Client: The target is a gamma carbonic anhydrase family protein from Candidatus Altarchaeales, and the binder is a 77-residue miniprotein.
Target: MRQQKIHKTAVILDGAKIIGDVNISENSSVFYNAVLRADRMKIIMGKFSNVQDNCIIHAEHNDVLIGDYVSIGHGAIIHGCKISDKCIIGMGAIIMEGAEIKEDCIIGAGAIVTENKVIPENSLVYGIPTKVIRKLTDDEIEYIKQNALTYVELAKKNKIL
Starting binder: GSSDDVDSPAARRRIRRIMRLLRRLEEKYIPDGSLYEYQYVEELVYSLAIREDLDIFRASEEQADALVREAIARARQ

Folding the sequences together gives this model.
């Protein structure tokens, strides 16, 4: 079996399925019924990051690289892409193969980031297909980190249940 | 950008203010809600604020109240 490396502080909640070469770093979490499936490539989650309920992450043609302090909202669909540190992927968003999301971005709920699209750092993005709307404010940048930390605590509380 | 330099005491104060305000409103409208349900409503609030181009971190209590009520309505669809 190709190694799954799930840090002892990571929280995996009921119904989550983790298949193949998946690395999950410290204080990260995978919530209810999310599917992380690494068929031919690998999935790497950085620290203090979360994959929320019913998300699908599929690494078939490219690795899925998820940085530190990343929140992936309920029901998001993530294909082989790179999501850099301190990003929020909105609920129901779709990130397609080869996309790259630079640091400090917010991808709006329901947005579709198309294949090979590069989202520059510090961007607020939404739409189908996505458009960069503006740069993030200092408040929004701080919120990304605080949101990730909130999910660290939420995961711990749900693990006990 | 300079996004990796996020040490802003003013931003942290505004974040704490709005987080406390939203939780108070959530507890008002969903008095037996779980922490999980409150967090879900908060995410909808932030998503709605972004789509309305409203600066949630400087929102008035009236604006936050309206957003929380709308978020709860959407959560129940």
Structures and effects alike are computed, by comparing how a prediction model rates the interface before and after each change; nothing here is measured. Which direction does the predicted affinity for the target move with I to Q at position 15, in the binder's helix 1?

Consultant: Downward. In the starting design, I15 packs against E142 and Y143 of the target. With Q15 the model can no longer place the binder reliably, so no replacement contacts can be read. A likely reason is that a polar side chain gives up some of the hydrophobic packing I15 provides. The starting design remains the current lead.

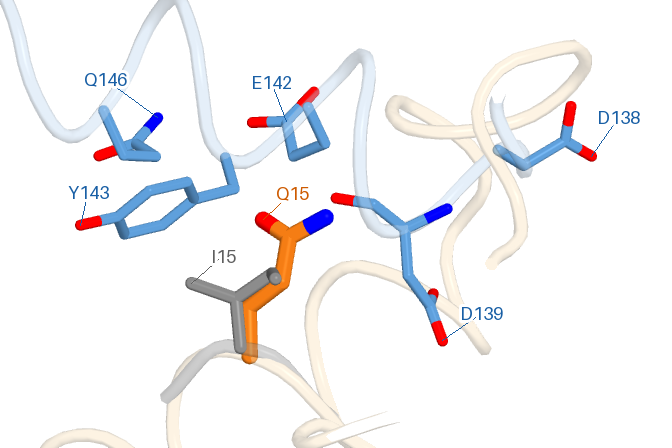
I to Q at position 15, with the old side chain gray, the new one orange and target residues D138, D139, E142, Y143 and Q146 blue; the variant is laid onto the earlier design's pose. The close-ups each come from a single predicted structure, whose polar contacts are dashed; the text goes by what most predictions agree on, which may be fewer bonds.

Client: One helical turn earlier sits R14. I'd welcome your opinion on whether R to E at position 14 pushes the binder's predicted affinity up or down.

Consultant: Down. R14 packs on the target's D139 and forms a salt bridge with it. E14 carries the opposite charge, so attraction probably gives way to repulsion, and the modelled placement becomes uncertain. The starting design is still the current lead.

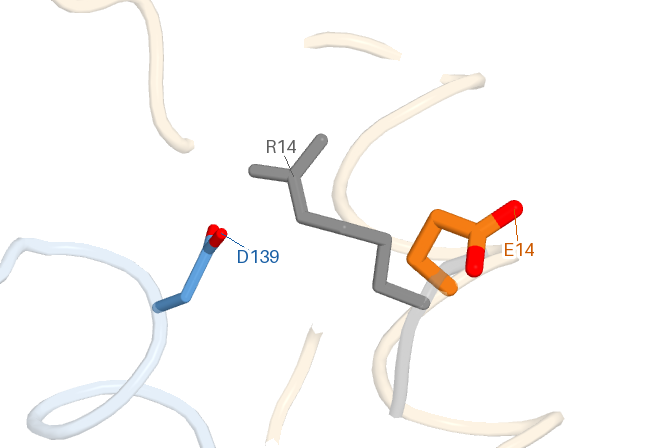
R to E at position 14, drawn with target residue D139.

Client: Now helix 2. After Q to E at position 39 together with S to G at position 47, how well does this binder bind?

Consultant: Probably less well than before. Q39 hydrogen-bonds to the target's N147 and packs on Y151 and L154, while S47 only grazes A109. Neither new residue has a dependable position in the model. The added charge at 39 may suit that mixed surface poorly, but glycine can also loosen a helix, and this candidate cannot separate the two. It is not carried forward.

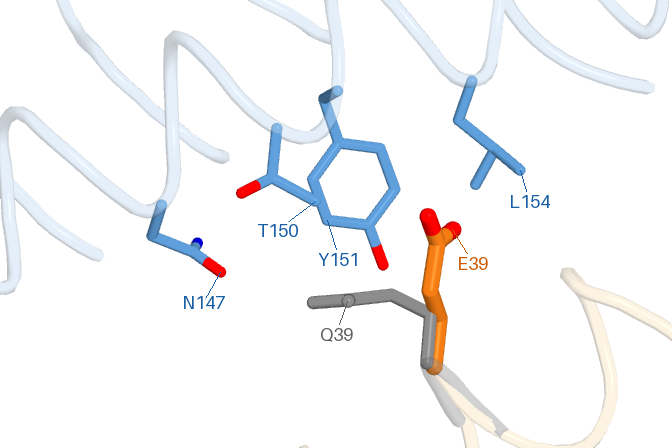
Q to E at position 39, laid onto the earlier design's pose, with target residues N147, T150, Y151 and L154.

Client: The next candidate joins the helices: A to K at position 11 in helix 1 and E to I at position 43 in helix 2. Which direction does the predicted affinity move?

Consultant: Downward again. A11 packs on the target's D139, where a positive charge might have looked welcome. E43 hydrogen-bonds to Q52 and Y151 and also packs on Y151. Isoleucine's side chain cannot make those hydrogen bonds, which may explain part of the loss, though the share due to K11 is unknown. The starting design stays the current lead.

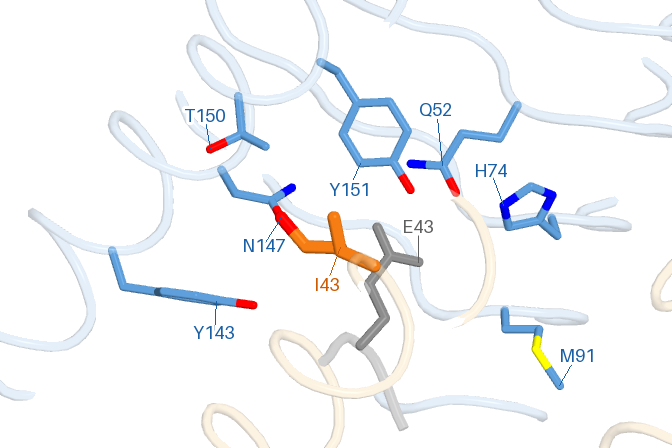
E to I at position 43, with target residues Q52, H74, M91, Y143, N147, T150 and Y151.

Client: And M to F at position 19, further along helix 1? Does it push the predicted affinity up or down?

Consultant: Up. M19 makes only slight contact with the target's T150, whereas F19 packs on Y143. Elsewhere, the binder's Y46 gains a hydrogen bond to E140. The larger aromatic side chain plausibly fills space at the interface that methionine leaves underused. This candidate becomes the current lead, so F19 is carried forward.

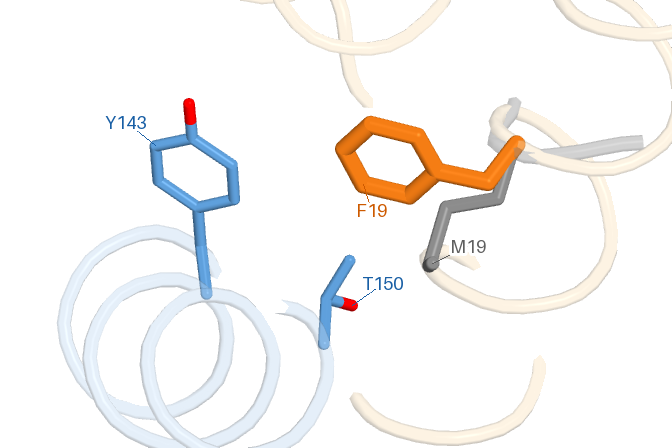
M to F at position 19, with target residues Y143 and T150.

Client: With F19 in place, consider three substitutions in helix 2: Y to E at position 40, Y to I at position 46 and S to D at position 47. How well does the binder bind then?

Consultant: Probably about as well as before. Y40 packs on the target's H74 and M91, and E40 keeps only a light touch on H74. Y46 packs on I106, E140 and Y143 and hydrogen-bonds to E140; I46 retains only Y143. In return, the side chain of D47 hydrogen-bonds to the backbone of A109, where S47 has no steady contact. Gains and losses may roughly offset. The current lead is unchanged.

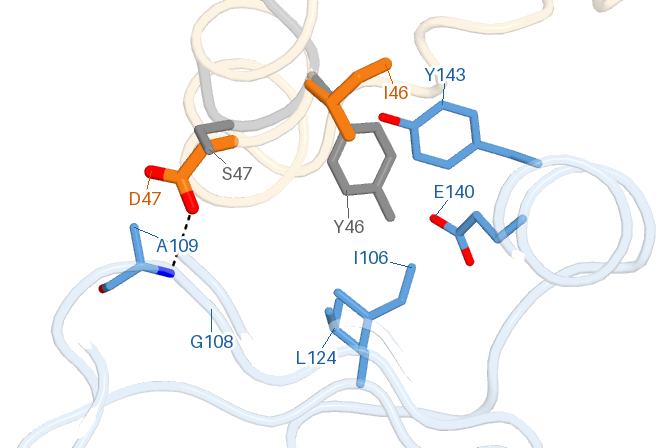
Y to I at position 46 and S to D at position 47, with target residues I106, G108, A109, L124, E140 and Y143.

Client: Suppose Y to E at position 40 comes instead with E to R at position 27, in helix 1, and I to M at position 50, in helix 2. Which way does the predicted affinity go?

Consultant: Downward, and by a lot. E27 has no steady contact with the target, Y40 packs on H74 and M91, and I50 packs on L124. The complex is no longer modelled with confidence. Losing the aromatic packing at 40 is a possible cause, but the three changes are not separated here. The current lead stays.

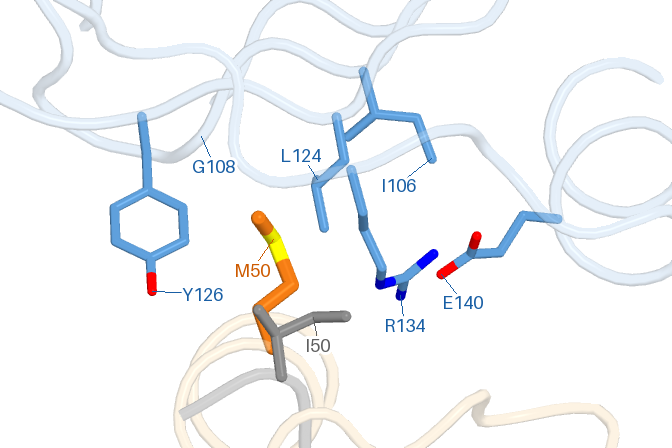
I to M at position 50, laid onto the earlier design's pose, with target residues I106, G108, L124, Y126, R134 and E140.

Client: Then take Y to E at position 40 alone. Up or down?

Consultant: Down, again by a large margin. This isolates the substitution in the current lead: Y40's packing on H74 and M91 is replaced by a charged side chain with no reliable placement. The loss of aromatic packing is a reasonable explanation. Yet the same change came out level alongside I46 and D47, so its effect seems to depend on its surroundings. It is not carried forward.

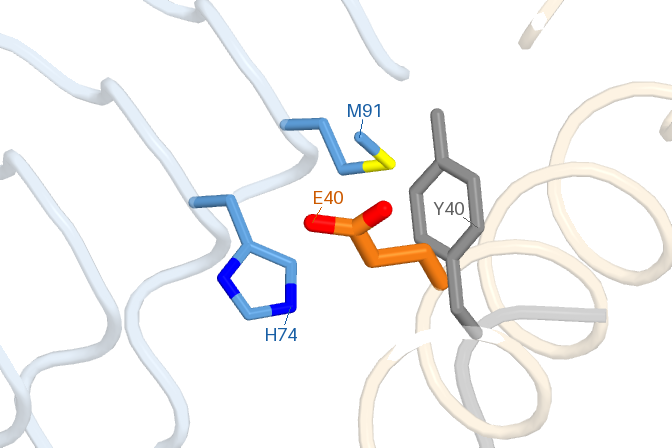
Y to E at position 40, with target residues H74 and M91.

Client: What about the binder's N-terminal loop? After S to L at position 3, with S to D at position 47 and I to M at position 50, how well does it bind?

Consultant: Probably far less well than before. S3 hydrogen-bonds to the target's E103 and packs on it; leucine's side chain cannot hydrogen-bond, which may hurt. I50 packs on L124, and S47 has no steady contact. With all three changed, the predicted arrangement is unreliable and blame cannot be assigned. The current lead holds.

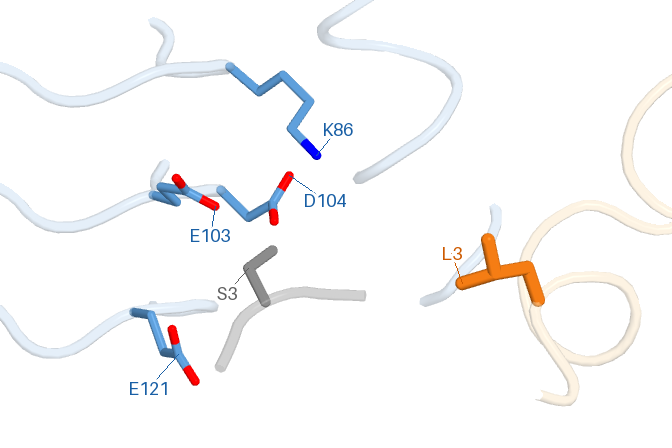
S to L at position 3, laid onto the earlier design's pose, with target residues K86, E103, D104 and E121.

Client: A gentler change at that loop position, then: S to T at 3, with Q to E at 39 and Y to F at 46. Which direction?

Consultant: Downward, strongly. Threonine keeps a hydroxyl group, so losing S3's hydrogen bond to E103 is not an obvious explanation. Q39 again stands to lose its hydrogen bond to N147 and its packing on Y151 and L154. F46 lacks the hydroxyl that lets Y46's side chain hydrogen-bond to E140. Any of these could matter, and the model offers no settled pose to decide. The current lead remains.

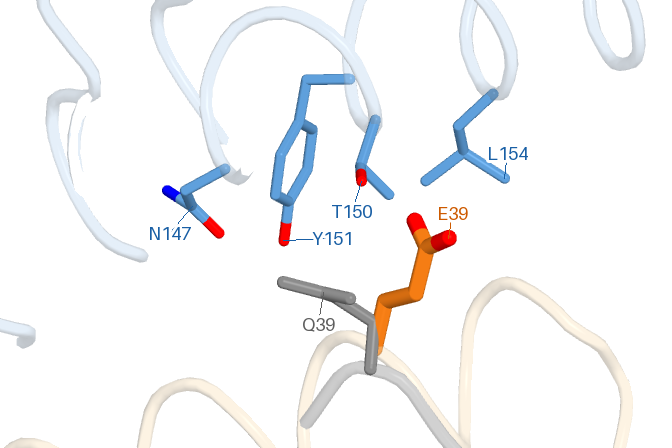
Q to E at position 39, with target residues N147, T150, Y151 and L154.

Client: Does I to V at position 15 together with Y to I at position 46 push the predicted affinity up or down?

Consultant: Up. V15 packs on the target's D139, E142 and Q146, where I15 packs on E142 and Y143. I46 keeps the packing on Y143 but gives up I106, E140 and the hydrogen bond to E140. L35 also loses its packing on K157. The contact changes do not clearly explain the improvement, though both new residues remain hydrophobic. The pair is carried forward, making this candidate the current lead.

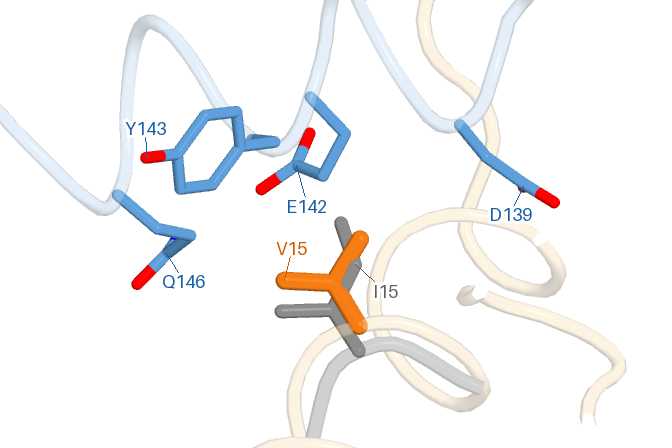
I to V at position 15, with target residues D139, E142, Y143 and Q146.

Client: From there, try S to Y at position 3, A to R at position 11 and F to H at position 57, the last in a loop. How well does it bind?

Consultant: Probably far less well than before. S3 now sits only lightly against K86 and D104. A11 packs on D138 and D139, and F57 packs on D139, E140 and Y143. Arginine's charge should suit the acidic residues near A11, so its bulk is a likelier problem than its charge. Histidine may also pack less well than phenylalanine. The three effects cannot be divided, and the current lead is unchanged.

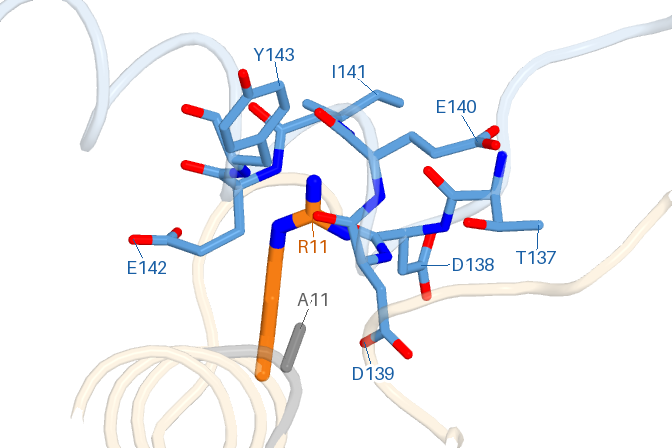
A to R at position 11, laid onto the earlier design's pose, with target residues T137, D138, D139, E140, I141, E142 and Y143.

Client: And S to N at position 2, D to V at position 4 and R to K at position 14? Which direction?

Consultant: Downward, by a wide margin. S2 lightly touches the target's E121 and N122, and D4 lightly touches K86. R14 holds its salt bridge with D139. Lysine keeps the positive charge, so charge loss at 14 cannot be the reason; valine at 4 does remove a negative charge near K86. Which substitution does the damage is unclear. The current lead stays.

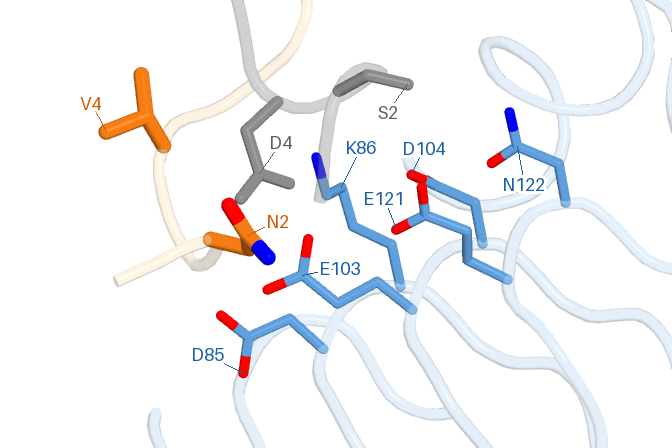
S to N at position 2 and D to V at position 4, laid onto the earlier design's pose, with target residues D85, K86, E103, D104, E121 and N122.

Client: Back to position 40, this time Y to I on its own. Up or down?

Consultant: Neither direction, it seems. I40 still packs on H74 but loses M91, while the neighbouring Y36 gains packing on H74. That gain may compensate for the smaller side chain. With no predicted advantage, Y40 stays in the current lead.

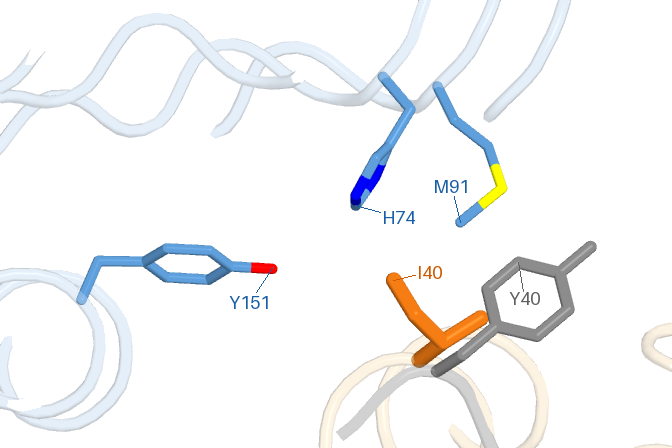
Y to I at position 40, with target residues H74, M91 and Y151.

Client: After S to N at position 3 and A to R at position 11, how well does the binder bind?

Consultant: Probably far less well than before. S3 has only light contact with K86 and D104, whereas A11 packs on D138 and D139. As in the earlier candidate with R11, a long side chain may be too large for a spot occupied by alanine, despite its favourable charge. N3 could contribute too. The current lead is kept.

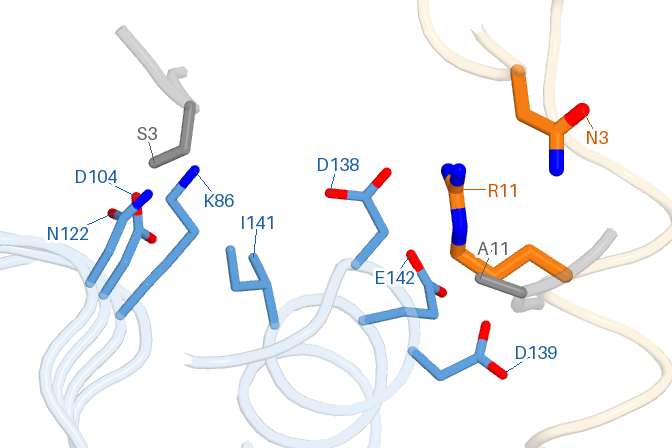
A to R at position 11 and S to N at position 3, with target residues K86, D104, N122, D138, D139, I141 and E142.

Client: Next come E to L at position 26 in helix 1, with L to A at 35 and Y to E at 40 in helix 2. Which direction does the predicted affinity move?

Consultant: Upward. Position 26 has no steady target contact before or after, and position 35 stays lightly placed near L154 and K157. Y40 packs on H74 and M91; E40 packs on H74 and hydrogen-bonds to it, a polar match that may help. F19 also gains packing on Q146 and T150, and Q39 gains a hydrogen bond to T150. E40 fared badly alone before V15 and I46 were present, so credit belongs to no single change. All three are carried forward in the new current lead.

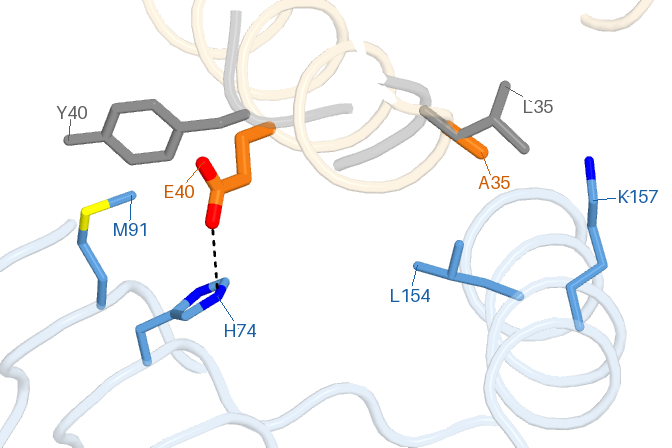
Y to E at position 40 and L to A at position 35, with target residues H74, M91, L154 and K157.

Client: Does A to S at position 11, with S to D at 47 and I to M at 50, push it up or down?

Consultant: Down. S11 hydrogen-bonds to D139 and packs on D139 and E142, but loses D138. D47 touches Y126 as lightly as S47 did, and M50 adds I106 to I50's packing on L124 and E140. R51's side chain gains a hydrogen bond to the backbone of A109. Against that, F19 loses its packing on T150, Q39 its hydrogen bond to T150, and E43 its hydrogen bond to N147. Those losses may outweigh the local gains. The current lead stands.

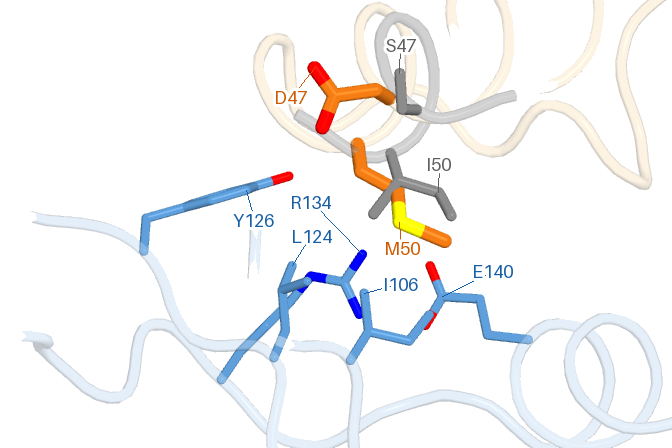
I to M at position 50 and S to D at position 47, with target residues I106, L124, Y126, R134 and E140.

Client: After Y to G at position 36 and E to R at position 52, how well does it bind?

Consultant: Probably about as well as before. Y36 packs on F31, D53, H74 and L154 of the target and hydrogen-bonds to D53; G36 only brushes L154. Position 52 has no steady contact either way. E40 also loses its hydrogen bond to H74, and I50 its packing on E140. The contacts do not explain why so much loss costs so little. The current lead is not replaced.

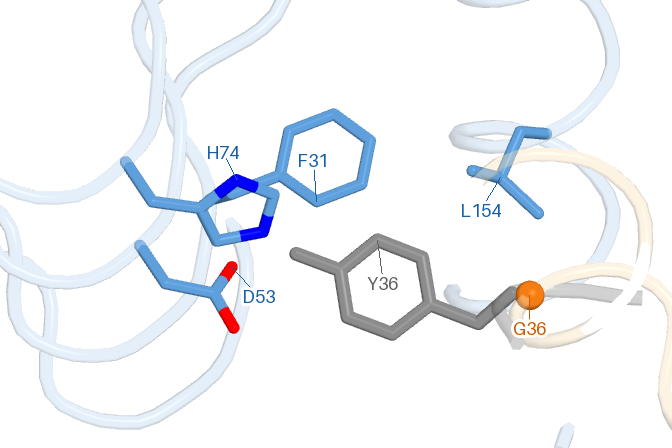
Y to G at position 36, with target residues F31, D53, H74 and L154.

Client: Which design stands as the overall best, and what does this target want from a binder?

Consultant: The best is the candidate that brought in L26, A35 and E40, on top of F19, V15 and I46. It is predicted to bind far better than the starting design.
Best binder: GSSDDVDSPAARRRVRRIFRLLRRLLEKYIPDGSAYEYQEVEELVISLAIREDLDIFRASEEQADALVREAIARARQ

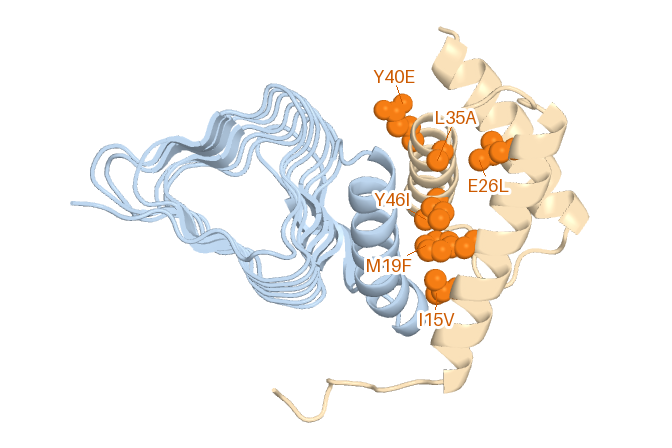
The whole final complex, with the target pale blue, the binder pale orange and the side chains that differ from the start shown as orange spheres.

Consultant: The predictions favor a helix 1 that matches the target's acidic stretch around D138, D139, E140 and E142. Keep R at 14 for its salt bridge with D139: E fails there alone, and K fails in company. Keep A at 11, since K, R and S all appear only in losing combinations. Position 15 favors a hydrophobic side chain over Q, and F at 19 is the clearest single gain, reaching Y143, Q146 and T150 in the final design.

In helix 2, Q39 and E43 supply hydrogen bonds to N147, T150 and Y151, and their replacements fare badly, though always in company. I46 packs on Y143, and I50 on L124 and E140; M at 50 has brought no gain in any combination. Position 40 depends on context: E works beside H74 in the final design but fails alone in an earlier one. Y36 makes many contacts, yet G is tolerated there alongside R52. In the loops, F57 is worth keeping for its packing on D139, E140 and Y143, while the binder's D55 sits near D139 with the same charge, an untested weak point. Avoid adding negative charge opposite the acidic stretch, bulk at 11, or polarity at 15.